The starting design is an antibody Fv modelled against the Fe2OG dioxygenase domain of probable prolyl 4-hydroxylase 6 from Arabidopsis thaliana.

Target: NGEALQILHYENGQKYDPHFDYFYDKKALELGGHRIATVLMYLSNVTKGGETVFPNWKGKTPQLKDDSWSKCAKQGYAVKPRKGDALLFFNLHLNGTTDPNSLHGSCPVIEGEKWSATRWIHV

Starting design: VH: QVQLVQSGAEVKKPGASVKVSCKASGYTDDNNYIHWVRQAPGQGLEWMGYIFINSYWTKYHQNFKDRVTMTRDTSISTAYMELSRLRSDDTAVYYCARDIGPSGGNHIFAYWGQGTTVTVSS VL: DIVMSQSPSSLSASVGDRVTITCKSSQSLYNSHFLGQELAWYQQKPGKSPKLLIYWASDLQSGVPDRFSGSGSGTDFTLTISSLQPEDFATYYCQQGYNGHTFGQGTKLEIK

A model of the two together, with the target as the first chain:
Amino acid sequence: NGEALQILHYENGQKYDPHFDYFYDKKALELGGHRIATVLMYLSNVTKGGETVFPNWKGKTPQLKDDSWSKCAKQGYAVKPRKGDALLFFNLHLNGTTDPNSLHGSCPVIEGEKWSATRWIHV
Amino acid sequence: QVQLVQSGAEVKKPGASVKVSCKASGYTDDNNYIHWVRQAPGQGLEWMGYIFINSYWTKYHQNFKDRVTMTRDTSISTAYMELSRLRSDDTAVYYCARDIGPSGGNHIFAYWGQGTTVTVSS
Amino acid sequence: DIVMSQSPSSLSASVGDRVTITCKSSQSLYNSHFLGQELAWYQQKPGKSPKLLIYWASDLQSGVPDRFSGSGSGTDFTLTISSLQPEDFATYYCQQGYNGHTFGQGTKLEIK
Repeated sequence: NGEALQILHYENGQKYDPHFDYFYDKKALELGGHRIATVLMYLSNVTKGGETVFPNWKGKTPQLKDDSWSKCAKQGYAVKPRKGDALLFFNLHLNGTTDPNSLHGSCPVIEGEKWSATRWIHV
Repeated sequence: QVQLVQSGAEVKKPGASVKVSCKASGYTDDNNYIHWVRQAPGQGLEWMGYIFINSYWTKYHQNFKDRVTMTRDTSISTAYMELSRLRSDDTAVYYCARDIGPSGGNHIFAYWGQGTTVTVSS
Repeated sequence: DIVMSQSPSSLSASVGDRVTITCKSSQSLYNSHFLGQELAWYQQKPGKSPKLLIYWASDLQSGVPDRFSGSGSGTDFTLTISSLQPEDFATYYCQQGYNGHTFGQGTKLEIK
């Protein structure tokens, strides 16, 4: 059970500040239920920037980040967009409550452009 | 019921700094933003920025970027806003606000503190 | 910044009147990621903190009387009070949340 695939395009300088994917609107929840999971598919490589960042990720493995990572990406757990890669993360815990680890955003594209596709899985 | 309780009024001289606290009481959820909004006497509302409670992620409006620092201490459910190099036109009531809740949204200021009056005068 | 323009800047009305306040944004507030309009309305009484009335352009906040309603999409939004009450004397602000946050300049509602 999911929404239609959403294509996103970020030009140089564009970003999306950290957020949660679950719905705020009661009407949307009644029609489609909660967005329990997000599948983010990278459709392009980005020369610099455009990382997906998870500022509140509490994972145990630290990331070593050199100068190839944007300043934004250094502020949390981050995933570089690589064409053909996909990222799956859960927005809700199994009991239906929000998962704070799912706070995420798209870092500014510093060089190049970012194409991605997003599909949300509903309960 | 969530309540946001702010620190008391401050009187400052130009060039000084002020640090306003905002403590959540009652039922709270750390998956939330704390926004800071100010209102000069007789004027409208001016958004200053936010901090996400569970991390140090911040966003500041460009008018304040060089002078504002927002922090938080989750062990006592408190957010802070510090404004430096104060000018007389920084005289205002400073509010903290947070959104509806875990399923409510990223952009909706459902709960507001009582406001902290900061007066900047020579 | 997204500019938010409210109209009128002030108005006077009698108890029982239908009141409308408009808000125009300098760009569309529709967010396809969330399938909604990033527009909220607040009421502020003198000496008090703002109070959320409407979010997502048309959703009524819990505890707010149903005489308040919001409508609109894109760049044009309206707050309506269907039957004005004495406690509705206040200043009303719209607010965009699409990119940062910007408030309209406010609409002061005075009761005749």

All structures and outcomes here are computed predictions, unverified by experiment. Numbering is sequential along each chain, and binder residues are marked heavy or light.

CDR-H2 lays heavy F52 against target F20, N56 and L103, and heavy W57 across a patch including target P18, V53 and P55. From CDR-L1, light H33 nestles against target Y16, H19 and W120 and hydrogen-bonds to H19 and D21. CDR-H3 reaches target H19 and Y22, while CDR-L2 covers Y24 and D25.

## Round 1: light D59N + light H101A

Light D59 in CDR-L2 sits near the like charge of target D25, while light H101 in CDR-L3 makes no lasting contact. The prediction flags the pair as probably neutral for affinity, and it is not kept. The asparagine only grazes D25, so any repulsion it relieves seems minor.

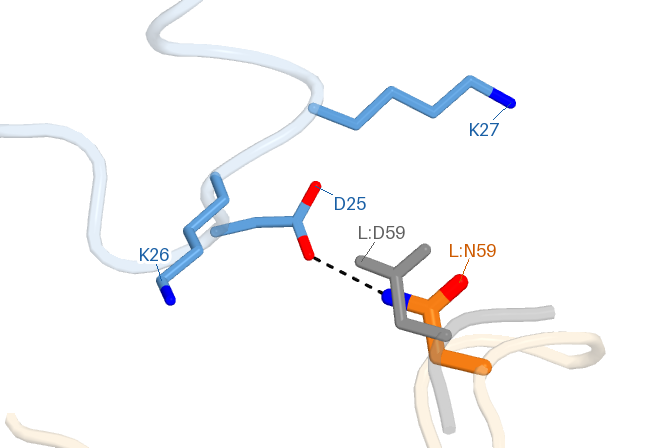
Light D59N beside target D25, K26 and K27, with the old side chain gray, the new one orange and target residues blue. These views use one predicted model apiece and draw its polar contacts as dashes; the text follows the consensus of the predictions, so the two can differ.

## Round 2: heavy S55Q + light W56Y

Heavy S55 in CDR-H2 rests on target P55, and light W56 in CDR-L2 on target Y24 and D25. The pair is predicted to be neutral for binding, so the starting design stays. Both replacements keep those contacts, which may explain the tie despite a new backbone hydrogen bond between light Y56 and target K27.

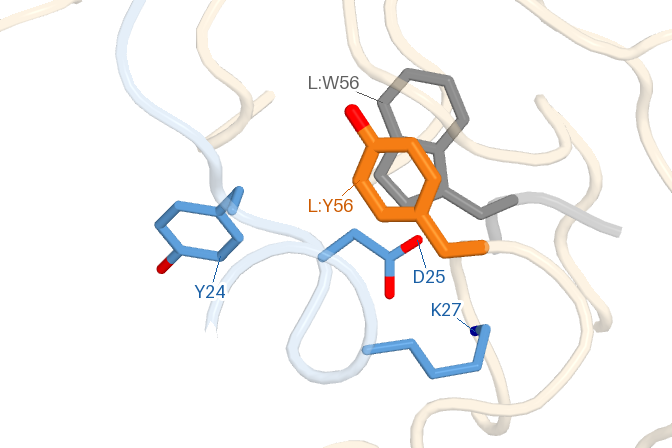
Light W56Y with target Y24, D25 and K27.

## Round 3: light S32D + light F34R

In CDR-L1, light S32 makes a backbone hydrogen bond with target Q6, and light F34 lies against target H19 and D21. In silico, these mutations should not alter affinity, and neither is kept. The aspartate merely brushes Q6 and the arginine target F23, suggesting that the original contacts contribute little.

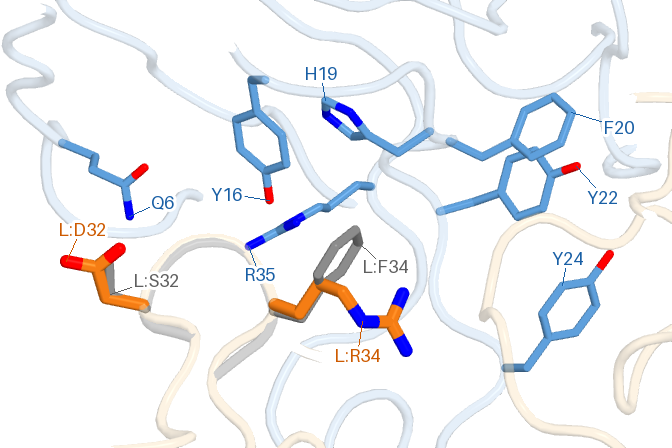
Light S32D + light F34R with target residues including Q6, Y16 and H19.

## Round 4: heavy S55I

Heavy S55 offers target P55 only a small polar side chain. With isoleucine there, predicted binding rises, making this the best design so far. Heavy I55 spans target V53, P55 and Q75, and its branched hydrocarbon probably suits this largely nonpolar patch. Nearby, heavy Y50 gains a hydrogen bond to target D17.

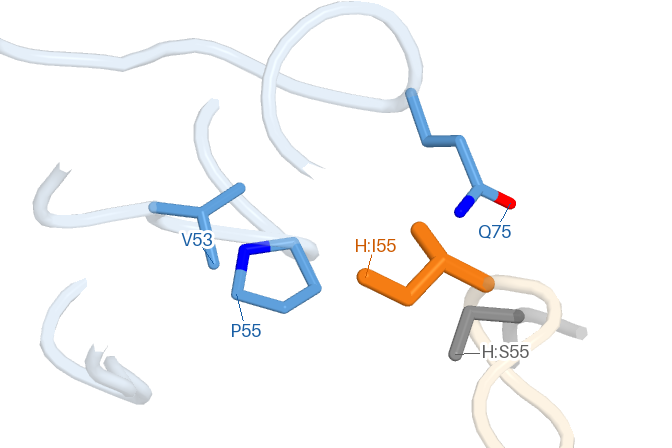
Heavy S55I with target V53, P55 and Q75, the old binder laid onto the new pose.

## Round 5: heavy S103T + heavy I108A

In CDR-H3, heavy S103 skims target Y22 and Y24, and heavy I108 has no regular target partner. The prediction flags a possible affinity gain, and both mutations carry forward. The threonine only grazes target F20 and Y24, and the alanine stays out of contact. Heavy N31 now meets F20, but the contacts do not clearly explain the gain or assign it to either mutation.

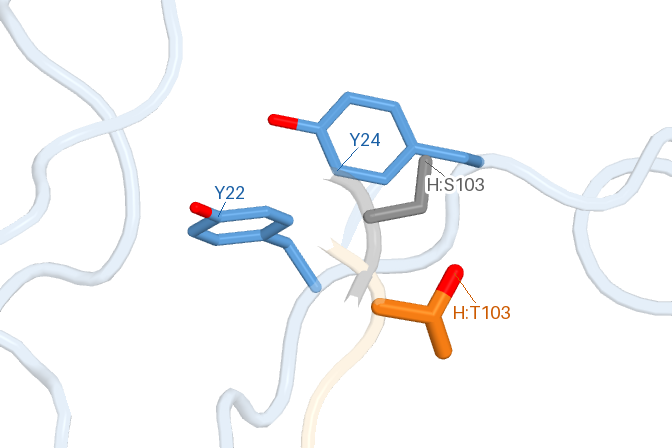
Heavy S103T with target Y22 and Y24.

## Round 6: heavy I53E + heavy G104S

Heavy I53 in CDR-H2 makes no lasting contact, and heavy G104 in CDR-H3 brushes target H19 and F20. Relative to the best design so far, the pair is predicted to benefit binding, and it is kept. Neither new residue holds the target, so the effect may be indirect, perhaps through a new hydrogen bond from heavy N31 to target N56.

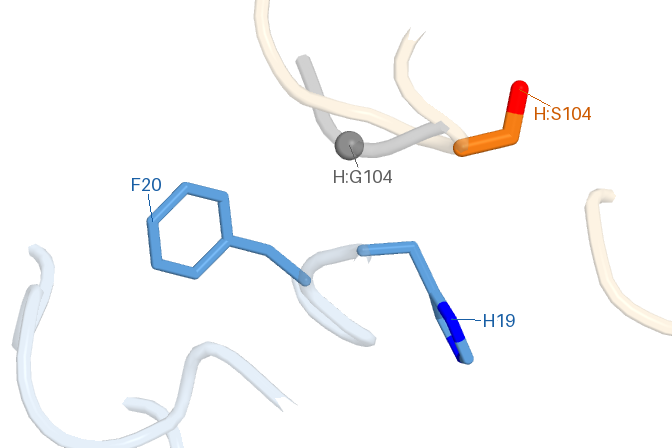
Heavy G104S with target H19 and F20.

## Round 7: heavy S104G

Heavy S104, which has no consistent contact, returns to glycine. In silico, affinity should not change, and the serine stays. The glycine finds no steady partner either. Since heavy I53E remains in this variant, it is the likelier source of the previous gain.

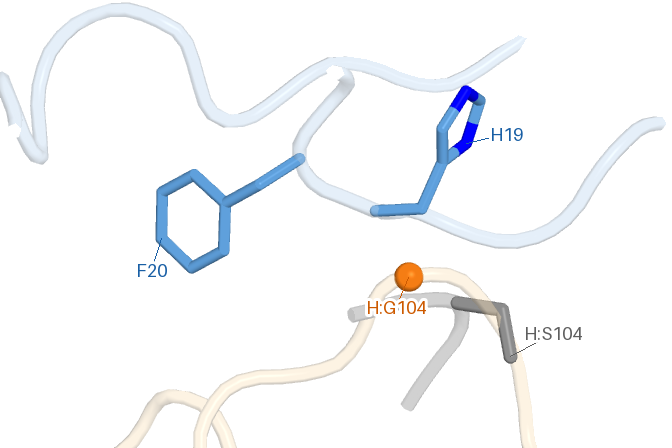
Heavy S104G with target H19 and F20.

## Round 8: heavy F52V

In the best design so far, the ring of heavy F52 lies against target P18 and L103. With valine, predicted binding drops sharply, and the mutation is rejected. Valine loses both contacts, probably for lack of reach. Further along CDR-H2, backbone hydrogen bonds to target Q75 and K15 also disappear.

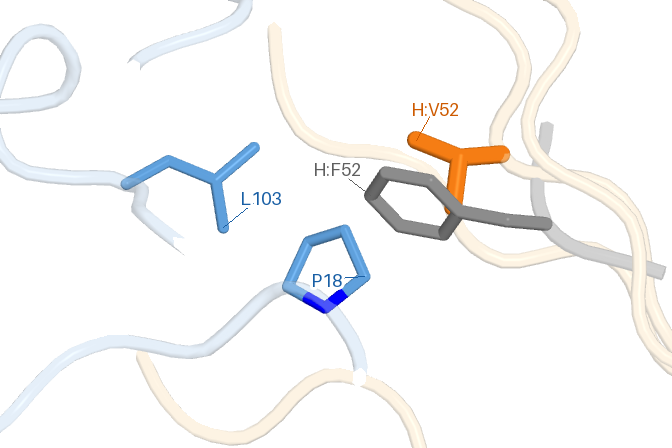
Heavy F52V with target P18 and L103.

## Round 9: heavy N54H + light H33I

Heavy N54 in CDR-H2 hydrogen-bonds to target N56. Light H33 bonds to target Q6, H19 and D21 while resting among Y16, H19 and W120. The prediction flags a possible affinity loss, so the pair is set aside. Light I33 fits against target L8, Y16 and W120 but cannot make side-chain hydrogen bonds, whereas heavy H54 keeps the N56 bond and adds target P55. That points to the light mutation, though neither is tested alone.

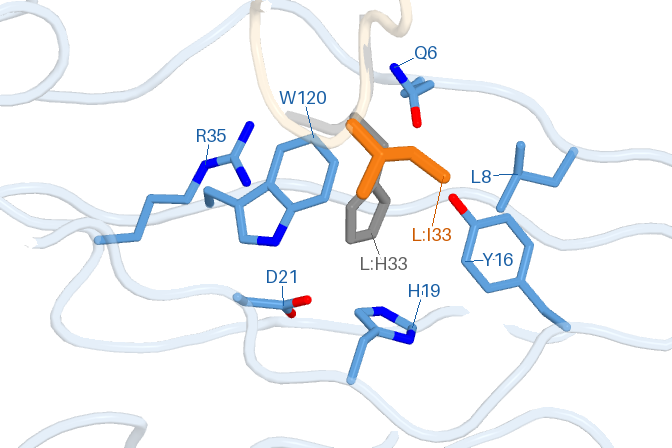
Light H33I with target Q6, L8, Y16, H19, D21, R35 and W120.

## Round 10: heavy P102Y + heavy S104G

In CDR-H3, heavy P102 leans on target F20, and heavy S104 is unengaged. The pair is expected to be neutral for binding and is not adopted. The tyrosine just reaches target Y24 and the glycine skims F20, so the proline's contact appears dispensable.

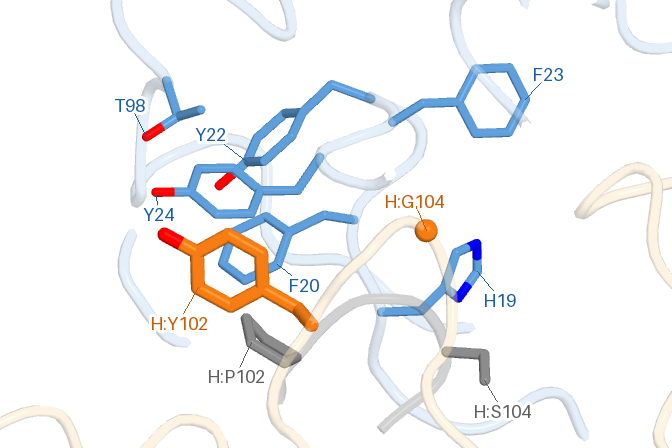
Heavy P102Y + heavy S104G with target residues including F20, Y22 and Y24.

## Round 11: heavy F52E + heavy T58S

Heavy F52 covers target P18 and L103, while heavy T58 in the same loop makes a backbone hydrogen bond with target K15. In silico, the pair should lower affinity greatly, and it is discarded. The glutamate only grazes target N56 and L103, the serine disengages, and the pose shifts. A charge probably suits this nonpolar site poorly, although heavy T58S may contribute.

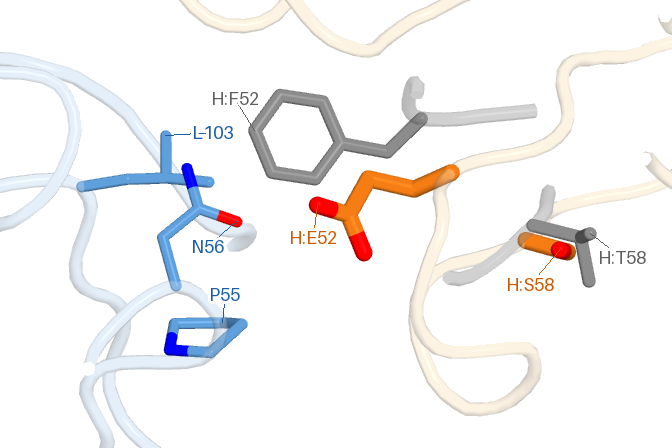
Heavy F52E + heavy T58S with target P55, N56 and L103, the old binder laid onto the new pose.

## Round 12: heavy F52L + light L35V

Heavy F52 bridges target P18 and L103, and light L35 in CDR-L1 touches target F23. Given both mutations, modelled binding falls steeply, so neither is kept. Heavy L52 retains P18 but loses L103, while light V35 keeps F23 and adds target A28. Alongside the valine result at heavy 52, this suggests that hydrophobicity alone cannot replace the ring.

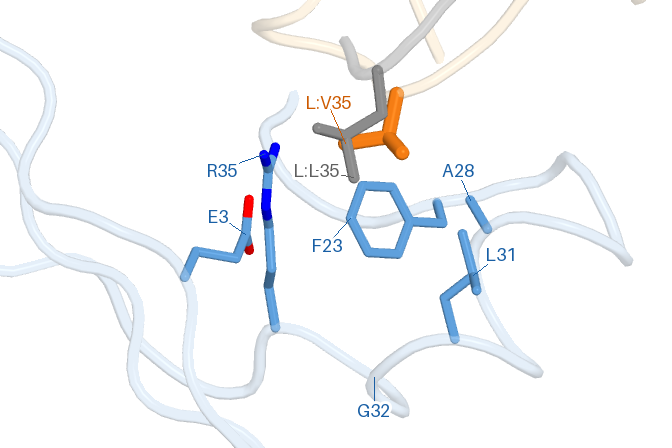
Light L35V with target residues including F23, A28 and L31.

## Round 13: heavy T103H

Heavy T103 now rests against target Y24. The prediction flags histidine as probably making no difference to affinity, so threonine stays. The imidazole touches both target Y22 and Y24, but heavy N31 loses target F20, perhaps an even trade.

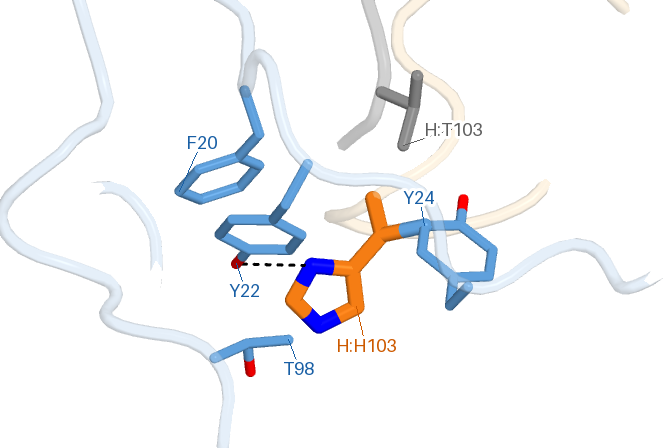
Heavy T103H with target F20, Y22, Y24 and T98.

## Round 14: heavy I55S + heavy S104G

Heavy I55 sits on target P55 and Q75, while heavy S104 has no lasting partner. The pair is predicted to be strongly detrimental to binding and is rejected. Heavy S55 loses the patch, neighbouring hydrogen bonds to target N56 and Q75 go, and the glycine only brushes target P18 and F20. Because heavy S104G alone is neutral, losing the isoleucine is the likely cause.

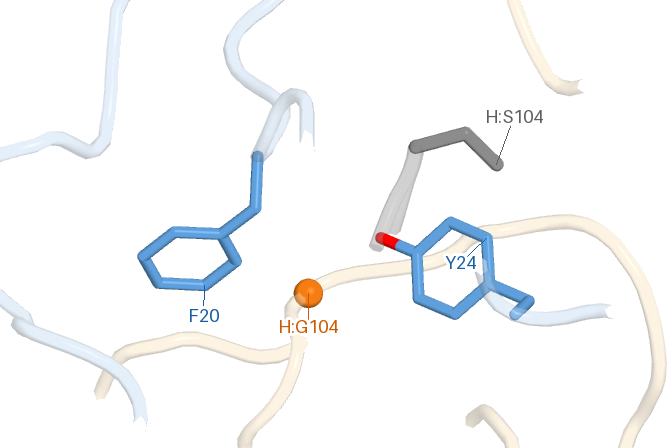
Heavy S104G with target F20 and Y24, the old binder laid onto the new pose.

## Round 15: heavy S104F + light W56H

Heavy S104 is unengaged, and light W56 lies against target D25. In silico, these mutations should leave affinity about the same, and they are not carried forward. The histidine lets go of D25 as the phenylalanine picks it up, so one may compensate for the other.

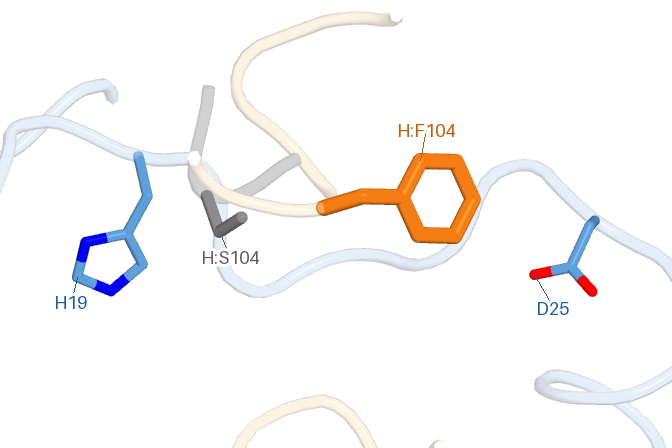
Heavy S104F with target H19 and D25.

## Round 16: heavy Y50T + light S58R

Heavy Y50 in CDR-H2 presses against target D17 and hydrogen-bonds to it, while light S58 in CDR-L2 bonds to target K27. Predicted binding stays level, leaving the best design so far unchanged. Both new residues lose contact, but heavy K59 forms a salt bridge with D17, which may offset the loss.

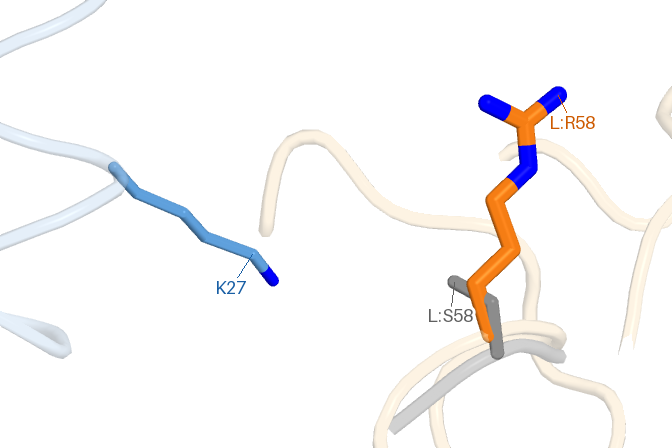
Light S58R with target K27.

## The best design and what the target wants

The best design overall is that of round 6, with heavy I53E + S55I + S103T + G104S + I108A and an unchanged light chain. It is predicted to bind far better than the start, with a confidently modelled interface.

Final design: VH: QVQLVQSGAEVKKPGASVKVSCKASGYTDDNNYIHWVRQAPGQGLEWMGYIFENIYWTKYHQNFKDRVTMTRDTSISTAYMELSRLRSDDTAVYYCARDIGPTSGNHAFAYWGQGTTVTVSS VL: DIVMSQSPSSLSASVGDRVTITCKSSQSLYNSHFLGQELAWYQQKPGKSPKLLIYWASDLQSGVPDRFSGSGSGTDFTLTISSLQPEDFATYYCQQGYNGHTFGQGTKLEIK

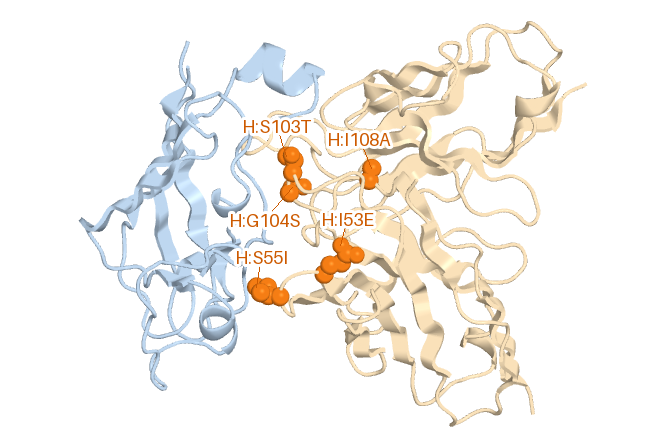
The final complex, with the target pale blue, the binder pale orange and side chains that differ from the start as orange spheres.

The predictions most clearly favor two nonpolar side chains in CDR-H2: phenylalanine at heavy 52, bridging target P18 and L103, and isoleucine at heavy 55, covering target P55 and Q75. Heavy W57 makes broad contact beside them but is never varied. More tentatively, they favor histidine at light 33, which can both fit among aromatic rings and hydrogen-bond to target H19 and D21. Glutamate at heavy 53 and the pairing of heavy T103 with heavy A108 also appear helpful, for reasons the contacts leave unclear.

Heavy 102 to 104 and the CDR-L2 positions tried tolerate varied side chains, so extra contacts there need not improve predicted affinity. The changes to avoid are a smaller aliphatic or acidic residue at heavy 52, serine at heavy 55 and, probably, a purely nonpolar residue at light 33.